Target, arsenate reductase from Pseudomonadota: MLKEYKATIYHNPACGTSRNVLKVMEDAGYQVEIIEYLKTGWNKEVLTSLLEQAGLTPKSALRVNKTPAESLGLTAENVKEKQILDAMIQYPELVNRPLVKTDRGVKMCRPSEQVLSLLEIWPQGPYYKEDGEMMIDEHNQIVNSSK

Starting binder, a 94-residue minibinder: QEEDEEDEEEDGEDDEDDDTPEQRRRRARRRFRRLMQHMRHRIQYYRMRFRRAAGGGGDDAEEIYAEVRRVFQNFARMFQRIREEWRELQEEEQ

Predicted starting complex, target first:
């Protein structure tokens, strides 16, 4: 029986990072479940579990740019994590993107090459992001690894 | 007062969404320019690799040709996606 490579992406199609992550998983041969979280919203228990598995807190997963995060006081130094999480349920755009789940775990894949650590198989290098930046080099190694 | 050159400062993956058709067109043009720049750099890289192989510098010319084919096939796919996005934007304006 052939192994199937499955993943779930919490996807924003307007976001370049989210598009790059989805594309590399598809090109690698993954069967990807796409959840457009801006349309579905977040279930609190699911989001909490995803963030814990990713090693994140609500604060570290908070999206600030082009969201009400600042006006809601969520960027204040003394804000409670529960306040941020509750706000994420009300305003799904407050969760950064994309969150990805595979057999290897859960990760916030920003920048997009972070997804490669979740993948058992990769597309053959060289592989490029949509803007032409190299993600995987001609030796099949991550370009944007630690300096 | 002219608008600043913000797109020159965001050469990596940005934190913004492409919210309007105008933003999507602007980002598509920027992606095209960056892609052309990356392709030009790869052309120069392979010109130097071929020069070394011709001089007996150790590189296998057949291996370089295979690599060049994969690289430029990938560029062709990326340009095709920009072209398709542009066509979709034009259809939405109909």
């Amino acid at each position: 029986m052939l192994k199937e490579y499955k993943a779930t992406i919490y996807h924003n199609p307007a976001c370049g990072t989210s598009r790059n992550v989805l594309k590399v998983m598809e090109d690698a041969g993954y069967q990807v479940e796409i959840i457009e979280y801006l349309k579905t919203g977040w279930n609190k228990e699911v989001l909490t579990s995803l963030l814990e598995q990713a090693g994140l807190t609500p604060k570290s997963a908070l999206r600030v740019n082009k969201t009400p995060a600042e006006s809601l006081g969520l960027t204040a130094e003394n804000v409670k994590e529960k306040q941020i999480l509750d706000a994420m349920i009300q305003y799904p755009e407050l969760v950064n993107r994309p969150l990805v789940k595979t057999d290897r775990g859960v990760k916030m894949c920003r920048p997009s090459e972070q997804v490669l650590s979740l993948l058992e198989i990769w597309p053959q290098g060289p592989y490029y992001k949509e803007d032409g930046e190299m993600m995987i080099d001609e030796h099949n190694q991550i370009v944007n690894s630690s300096k | 007062q002219e608008e600043d050159e913000e797109d020159e400062e965001e050469d990596g993956e940005d934190d913004e969404d492409d919210d309007t058709p105008e933003q999507r067109r602007r980002r598509a043009r920027r992606r095209f320019r960056r892609l052309m720049q990356h392709m030009r750099h790869r052309i120069q890289y392979y010109r130097m690799r071929f020069r070394r192989a011709a001089g007996g510098g150790g590189d296998d010319a057949e291996e370089i040709y295979a690599e060049v084919r994969r690289v430029f096939q990938n560029f062709a796919r990326m340009f095709q996606r920009i072209r398709e996005e542009w066509r979709e934007l034009q259809e939405e304006e109909q």

The site had two parts. A basic patch on the target (R19, R63, K66, R97, R110) met the binder's acidic N-terminal loop. A target loop running from Q124 to E138 met both binder helices, with helix 1 facing the acidic E130–E133 stretch and helix 2 lying on P126 and Y128.

All structures and binding outcomes here were computed, not measured. Each variant was built on the template, the best design so far, and compared with it.

## Variant 1

D11R/D18F/R34H/V71F was disfavored by the calculation. It gave no reliable pose, so only the old contacts can be read. D18 and R34 had formed salt bridges with target R19 and D131, which phenylalanine and a mostly neutral histidine would hardly replace.

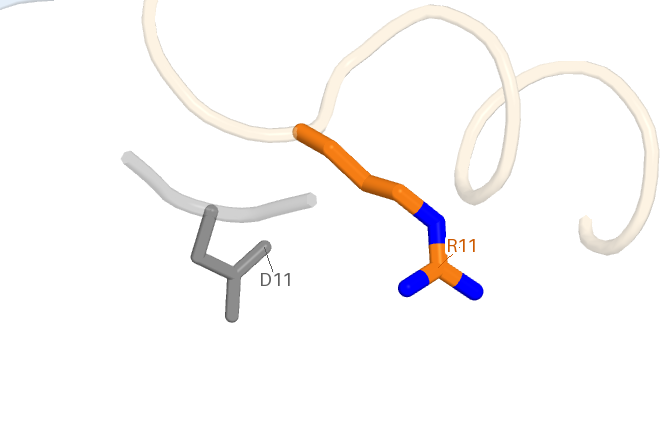
D11R, with no target residue near enough to draw; close-ups show old side chains in gray, new ones in orange and target residues in blue. Here and below, any dashes link polar atoms that lie close in one sampled model; only those that persist from model to model count as bonds in the text.

## Variant 2

D11R/E13D/E16N/H38Y came out behind in the prediction. E13 had reached target T17, N20, S112 and K129, while E16 lay against target K66 and H38 against G132 and E133. The loop lost negative charge, a possible cause, but the variant could not be placed with confidence.

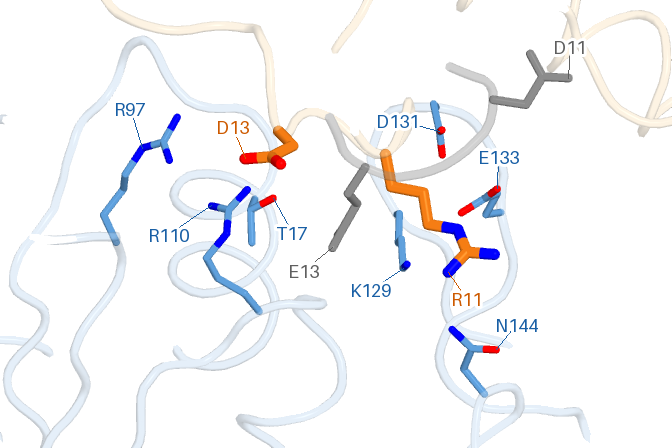
E13D and D11R, overlaid on the template's pose, with target T17, R110, K129 and D131.

## Variant 3

R42I/R70L/V71L/M78T was a predicted loss, with no dependable pose. Isoleucine could not keep R42's salt bridge to target E138, and the swaps at V71 and M78 reshaped the surface covering target Y128. Either might have mattered.

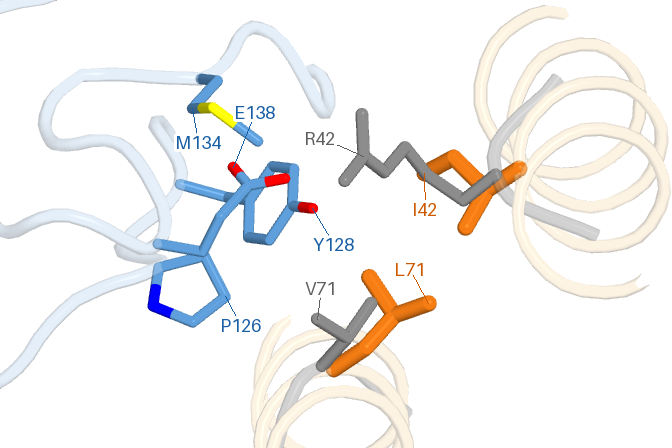
R42I and V71L, overlaid on the template's pose, with target P126, Y128 and E138.

## Variant 4

E13A/D18S/R70F/F75L was predicted to bind worse. Its placement was uncertain, but it removed the acids paired with target K129 and R19, along with the ring resting on target Y128, so both halves of the interface may have suffered.

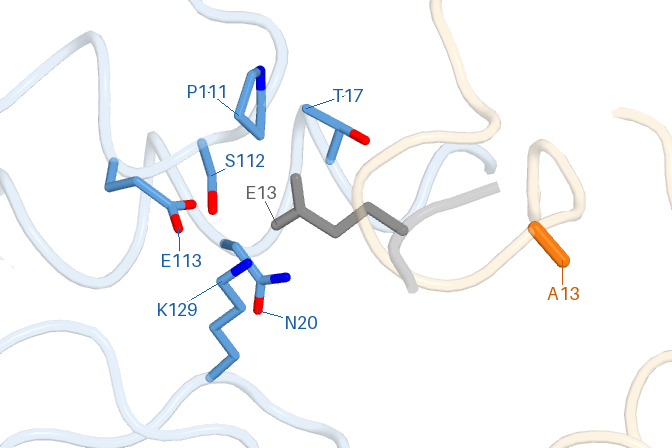
E13A, overlaid on the template's pose, with target T17, N20, S112 and K129.

## Variant 5

D18E/R34M/V71I/R81G came out about level in the prediction, and the template stayed. The pose shifted: E18 only grazed target A14, I71 left target P126 and Y128, and M34 lay on target G132 and E133 without R34's bridge to D131. Binder D19 and R27 formed new salt bridges to target R19 and E130, perhaps compensating.

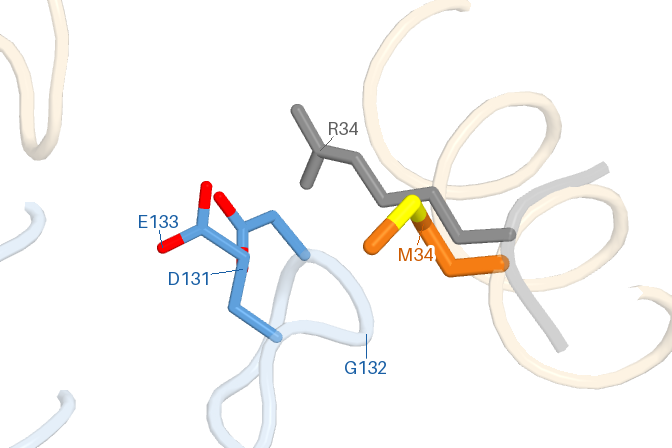
R34M, with the old binder overlaid on the new pose, beside target D131, G132 and E133.

## Variant 6

The calculation disfavored E13D/D15F/D19Q/R81K and found no convincing pose. D15 had bridged target R97 and R110. A phenyl ring offers those arginines no countercharge, making it a plausible culprit among the four swaps.

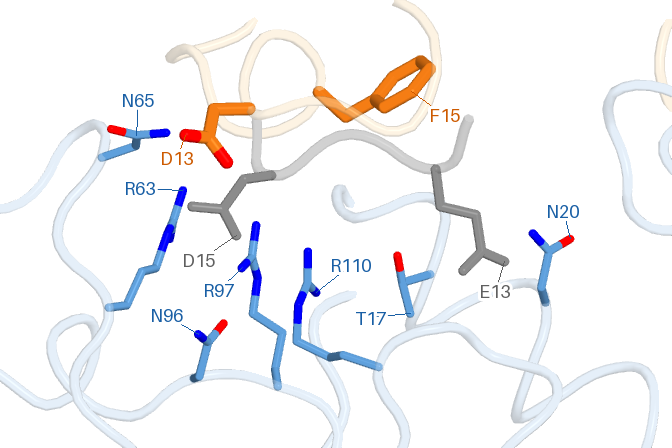
E13D and D15F, overlaid on the template's pose, with target N20, R63, R97 and R110.

## Variant 7

D18N/Q23E/D59E/E67T made little predicted difference and was not kept. In a shifted pose, N18 let go of the target and binder E16 took over the bridge to target R19. T67 rested on target P126, removing an acid from beside target E138. That relief may have been offset by D15 losing its bridge to target R110.

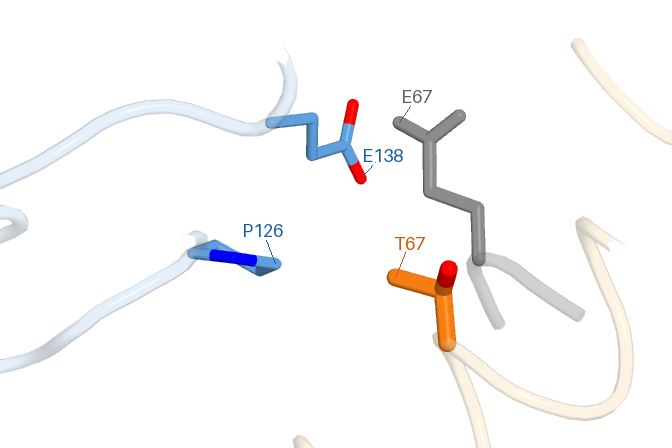
E67T with target P126 and E138.

## Variant 8

D14Y/D15E/R70W/V71E came out behind in the prediction, without a trustworthy pose. D14 and R70 had been marginal contacts. E15 kept its charge but changed its reach toward target R97 and R110, while E71 put a carboxylate where valine had covered target P126 and Y128, probably a poor match for those rings.

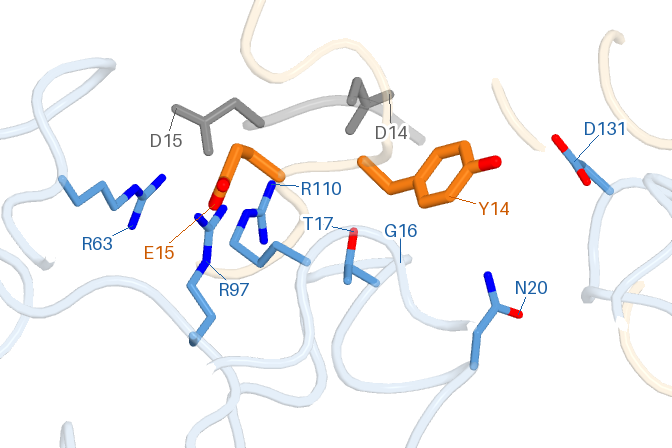
D15E and D14Y, overlaid on the template's pose, with target T17, R63, R97 and R110.

## Variant 9

A predicted loss followed from E13R/D17K/Y46R/E67D. D17 had hydrogen-bonded to target N12 and bridged R63 and R97, and E13 had paired with target K129. Reversing both charges would be expected to repel those basic partners, though no firm pose was available to confirm it.

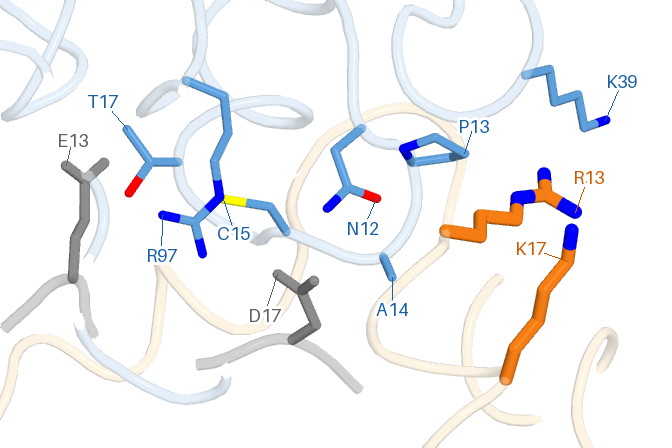
E13R and D17K, overlaid on the template's pose, with target N12, A14, T17 and R97.

## Variant 10

D19Q/L35A/Y45E/E67V was predicted to bind worse and could not be placed reliably. Alanine likely gave up some of L35's packing on target D131. Y45 had only brushed target E138, but a glutamate there could have introduced repulsion.

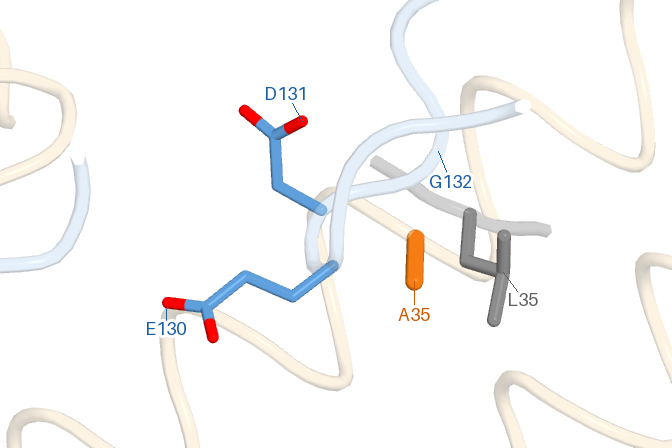
L35A with target E130, D131 and G132.

## Variant 11

D15N/E67Y was disfavored by the calculation, leaving no credible pose. Asparagine kept D15's shape without the charge that paired with target R97 and R110. That suggested the charge mattered, although the bulky tyrosine replacing E67, near target E138, could also have been responsible.

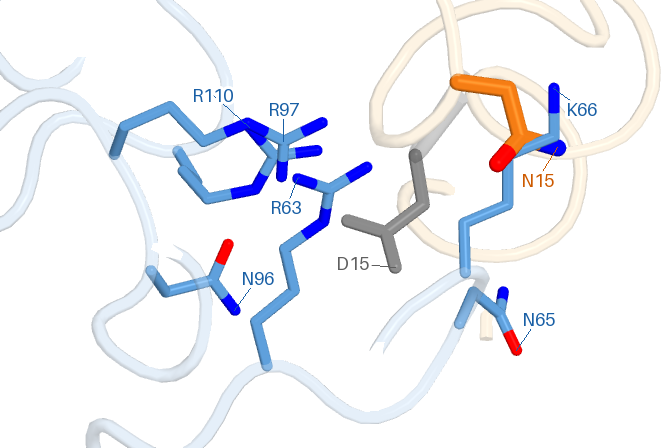
D15N, overlaid on the template's pose, with target R63, R97 and R110.

## Variant 12

The prediction put D15N/E16M/D18I/V71I behind the template. Three loop acids that had faced target R19, K66, R97 and R110 became neutral. The pose was unresolved, but since V71I had been tolerated in variant 5, the loop was the likelier cause.

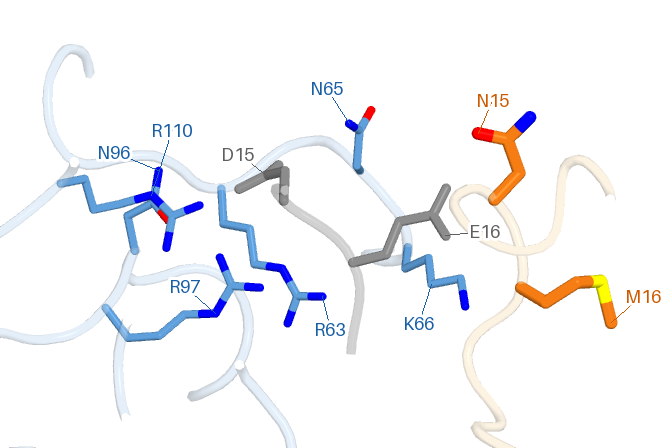
D15N and E16M, overlaid on the template's pose, with target R63, K66, R97 and R110.

## Variant 13

R31Y/Y46M/E67M/R70H was a predicted loss with no settled pose. R31 had lain across target E130 and D131, forming a salt bridge with E130. Losing that pair may have outweighed any relief from removing a positive charge near target R19. The other three positions had made fewer contacts.

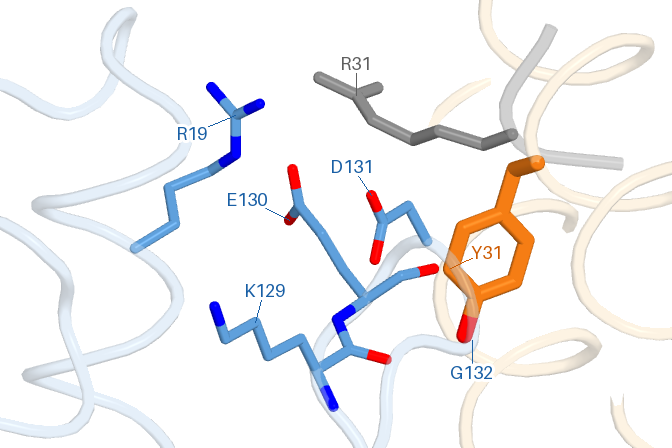
R31Y, overlaid on the template's pose, with target R19, E130 and D131.

## Variant 14

E10G/E13D/H38R/M78L was favored by the calculation and became the template. H38 had simply rested on target G132 and E133, whereas R38 added a salt bridge to D131 and a hydrogen bond to its backbone. A long, positive side chain suited this acidic stretch and was the most plausible source of the gain, though it was not isolated.

L78 moved from target Y128 and G132 onto E130. The shorter D13 kept its bonds to target S112 and K129 but lost N20, and G10 made no lasting contact.

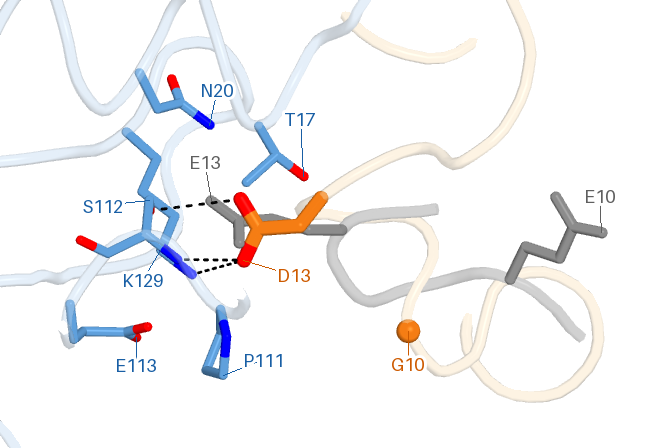
E13D and E10G with target T17, N20, S112 and K129.

## Variant 15

G12E/N74Q brought a large predicted gain, and both swaps were carried forward. The pose shifted, and E12 made the contacts E13 had originally made with target T17, N20, S112 and K129. N74 had hydrogen-bonded to the backbone of target P126. One methylene longer, Q74 reached the backbone of both P126 and Y128 and lay against Y127. Binder R42 also gained a hydrogen bond to target Y128.

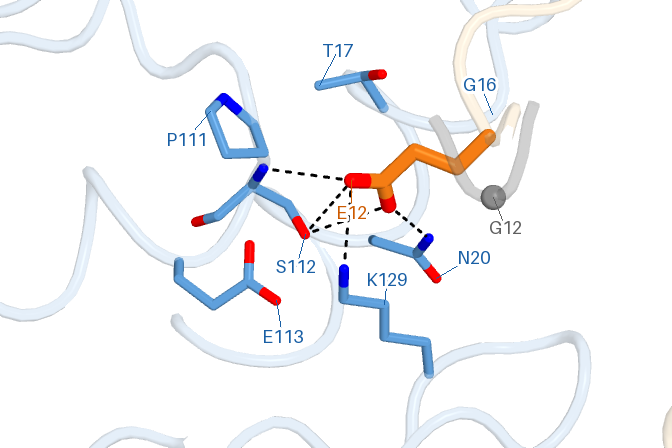
G12E with target T17, N20, S112 and K129.

## Variant 16

D14H/Q74M/F75M/L78K came out far behind in the prediction, with no reliable pose. Methionine could not donate Q74's hydrogen bonds to the target backbone, and the F75 ring on target Y128 and G132 went too. L78's packing on target E130 was also altered, so the damage probably centered on helix 2.

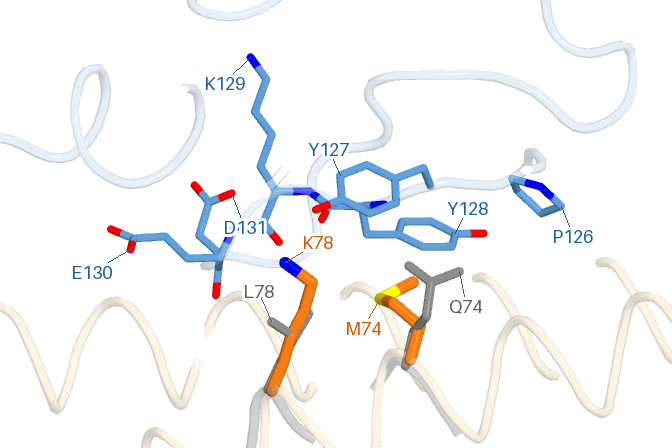
Q74M and L78K, overlaid on the template's pose, with target P126, Y127, Y128 and E130.

## Variant 17

E12G/L35V left predicted binding about the same and was not adopted. V35 still sat on target D131, while glycine gave up E12's whole network around target S112 and K129. Unless valine was compensating, those contacts were worth little, which pointed to N74Q as the main contributor in variant 15.

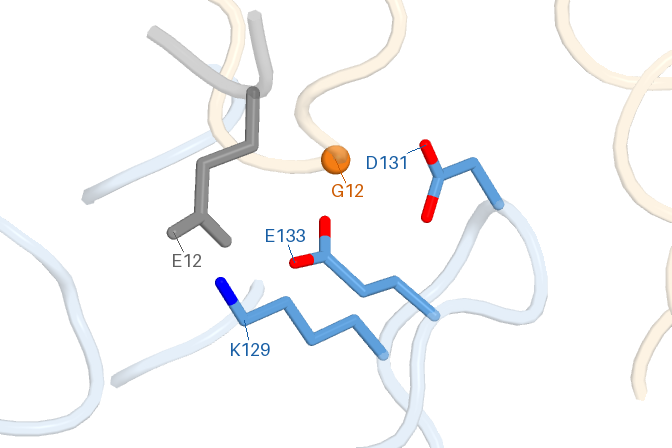
E12G, with the old binder overlaid on the new pose, beside target K129, D131 and E133.

## Variant 18

D7E/Q23E/M36R/G55R was predicted to bind better, and all four swaps were kept. None of these positions had held a steady contact, and only E23 gained one, a salt bridge to target K66. The binder's D15 and D18 regained bridges to target R110 and R19, while E12 lost its contacts with target T17, N20 and S112. A better seat on the basic patch may explain the gain, but Q23E had made no contact in variant 7, so its effect seemed to depend on context.

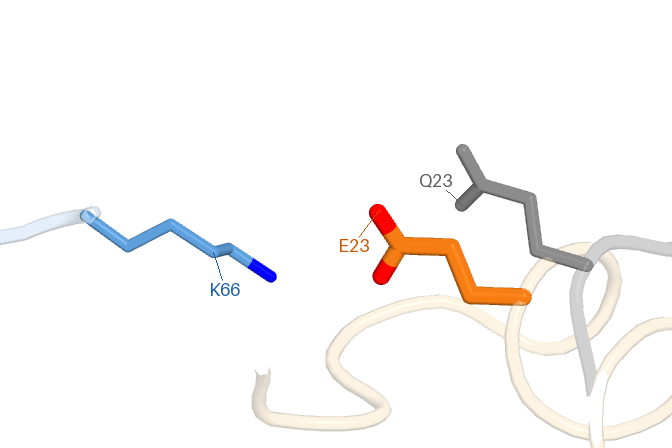
Q23E with target K66.

## The final design

Variant 18 was the best overall, with a confidently modelled interface and far better predicted binding than the start. It carried D7E/E10G/G12E/E13D/Q23E/M36R/H38R/G55R/N74Q/M78L.

Final binder: QEEDEEEEEGDEDDDEDDDTPEERRRRARRRFRRLRQRMRHRIQYYRMRFRRAARGGGDDAEEIYAEVRRVFQQFARLFQRIREEWRELQEEEQ

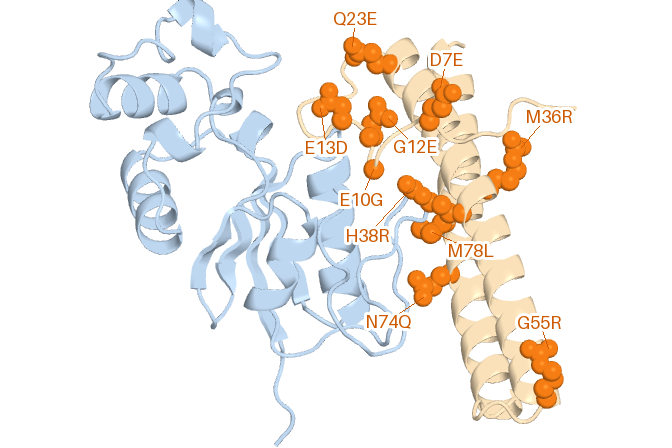
The final complex, target in pale blue and binder in pale orange, with side chains that differ from the start as orange spheres.

## What this target wants

The predictions favored matching charge on both halves of the site. The target's basic patch took binder acids: D15 at R110, D17 at R63 and R97, and E16, D19 and E23 around K66. Binder D18 paired with target R19, though a neighboring acid could stand in. The target's acidic E130–D131 pair took arginines at binder positions 31, 34 and 38, with 34 apparently replaceable, and leucine or valine at 35.

On helix 2, the predictions favored glutamine at 74 to bond with the backbone of target P126 and Y128, flanked by a small hydrophobic residue at 71 and phenylalanine at 75.

The changes to avoid were replacing D15, reversing the loop's charges, putting an acid or a large ring at 71, and removing R31, Q74 or F75. Each appeared only in predicted losses, but always alongside other swaps, so these cautions remain inferences.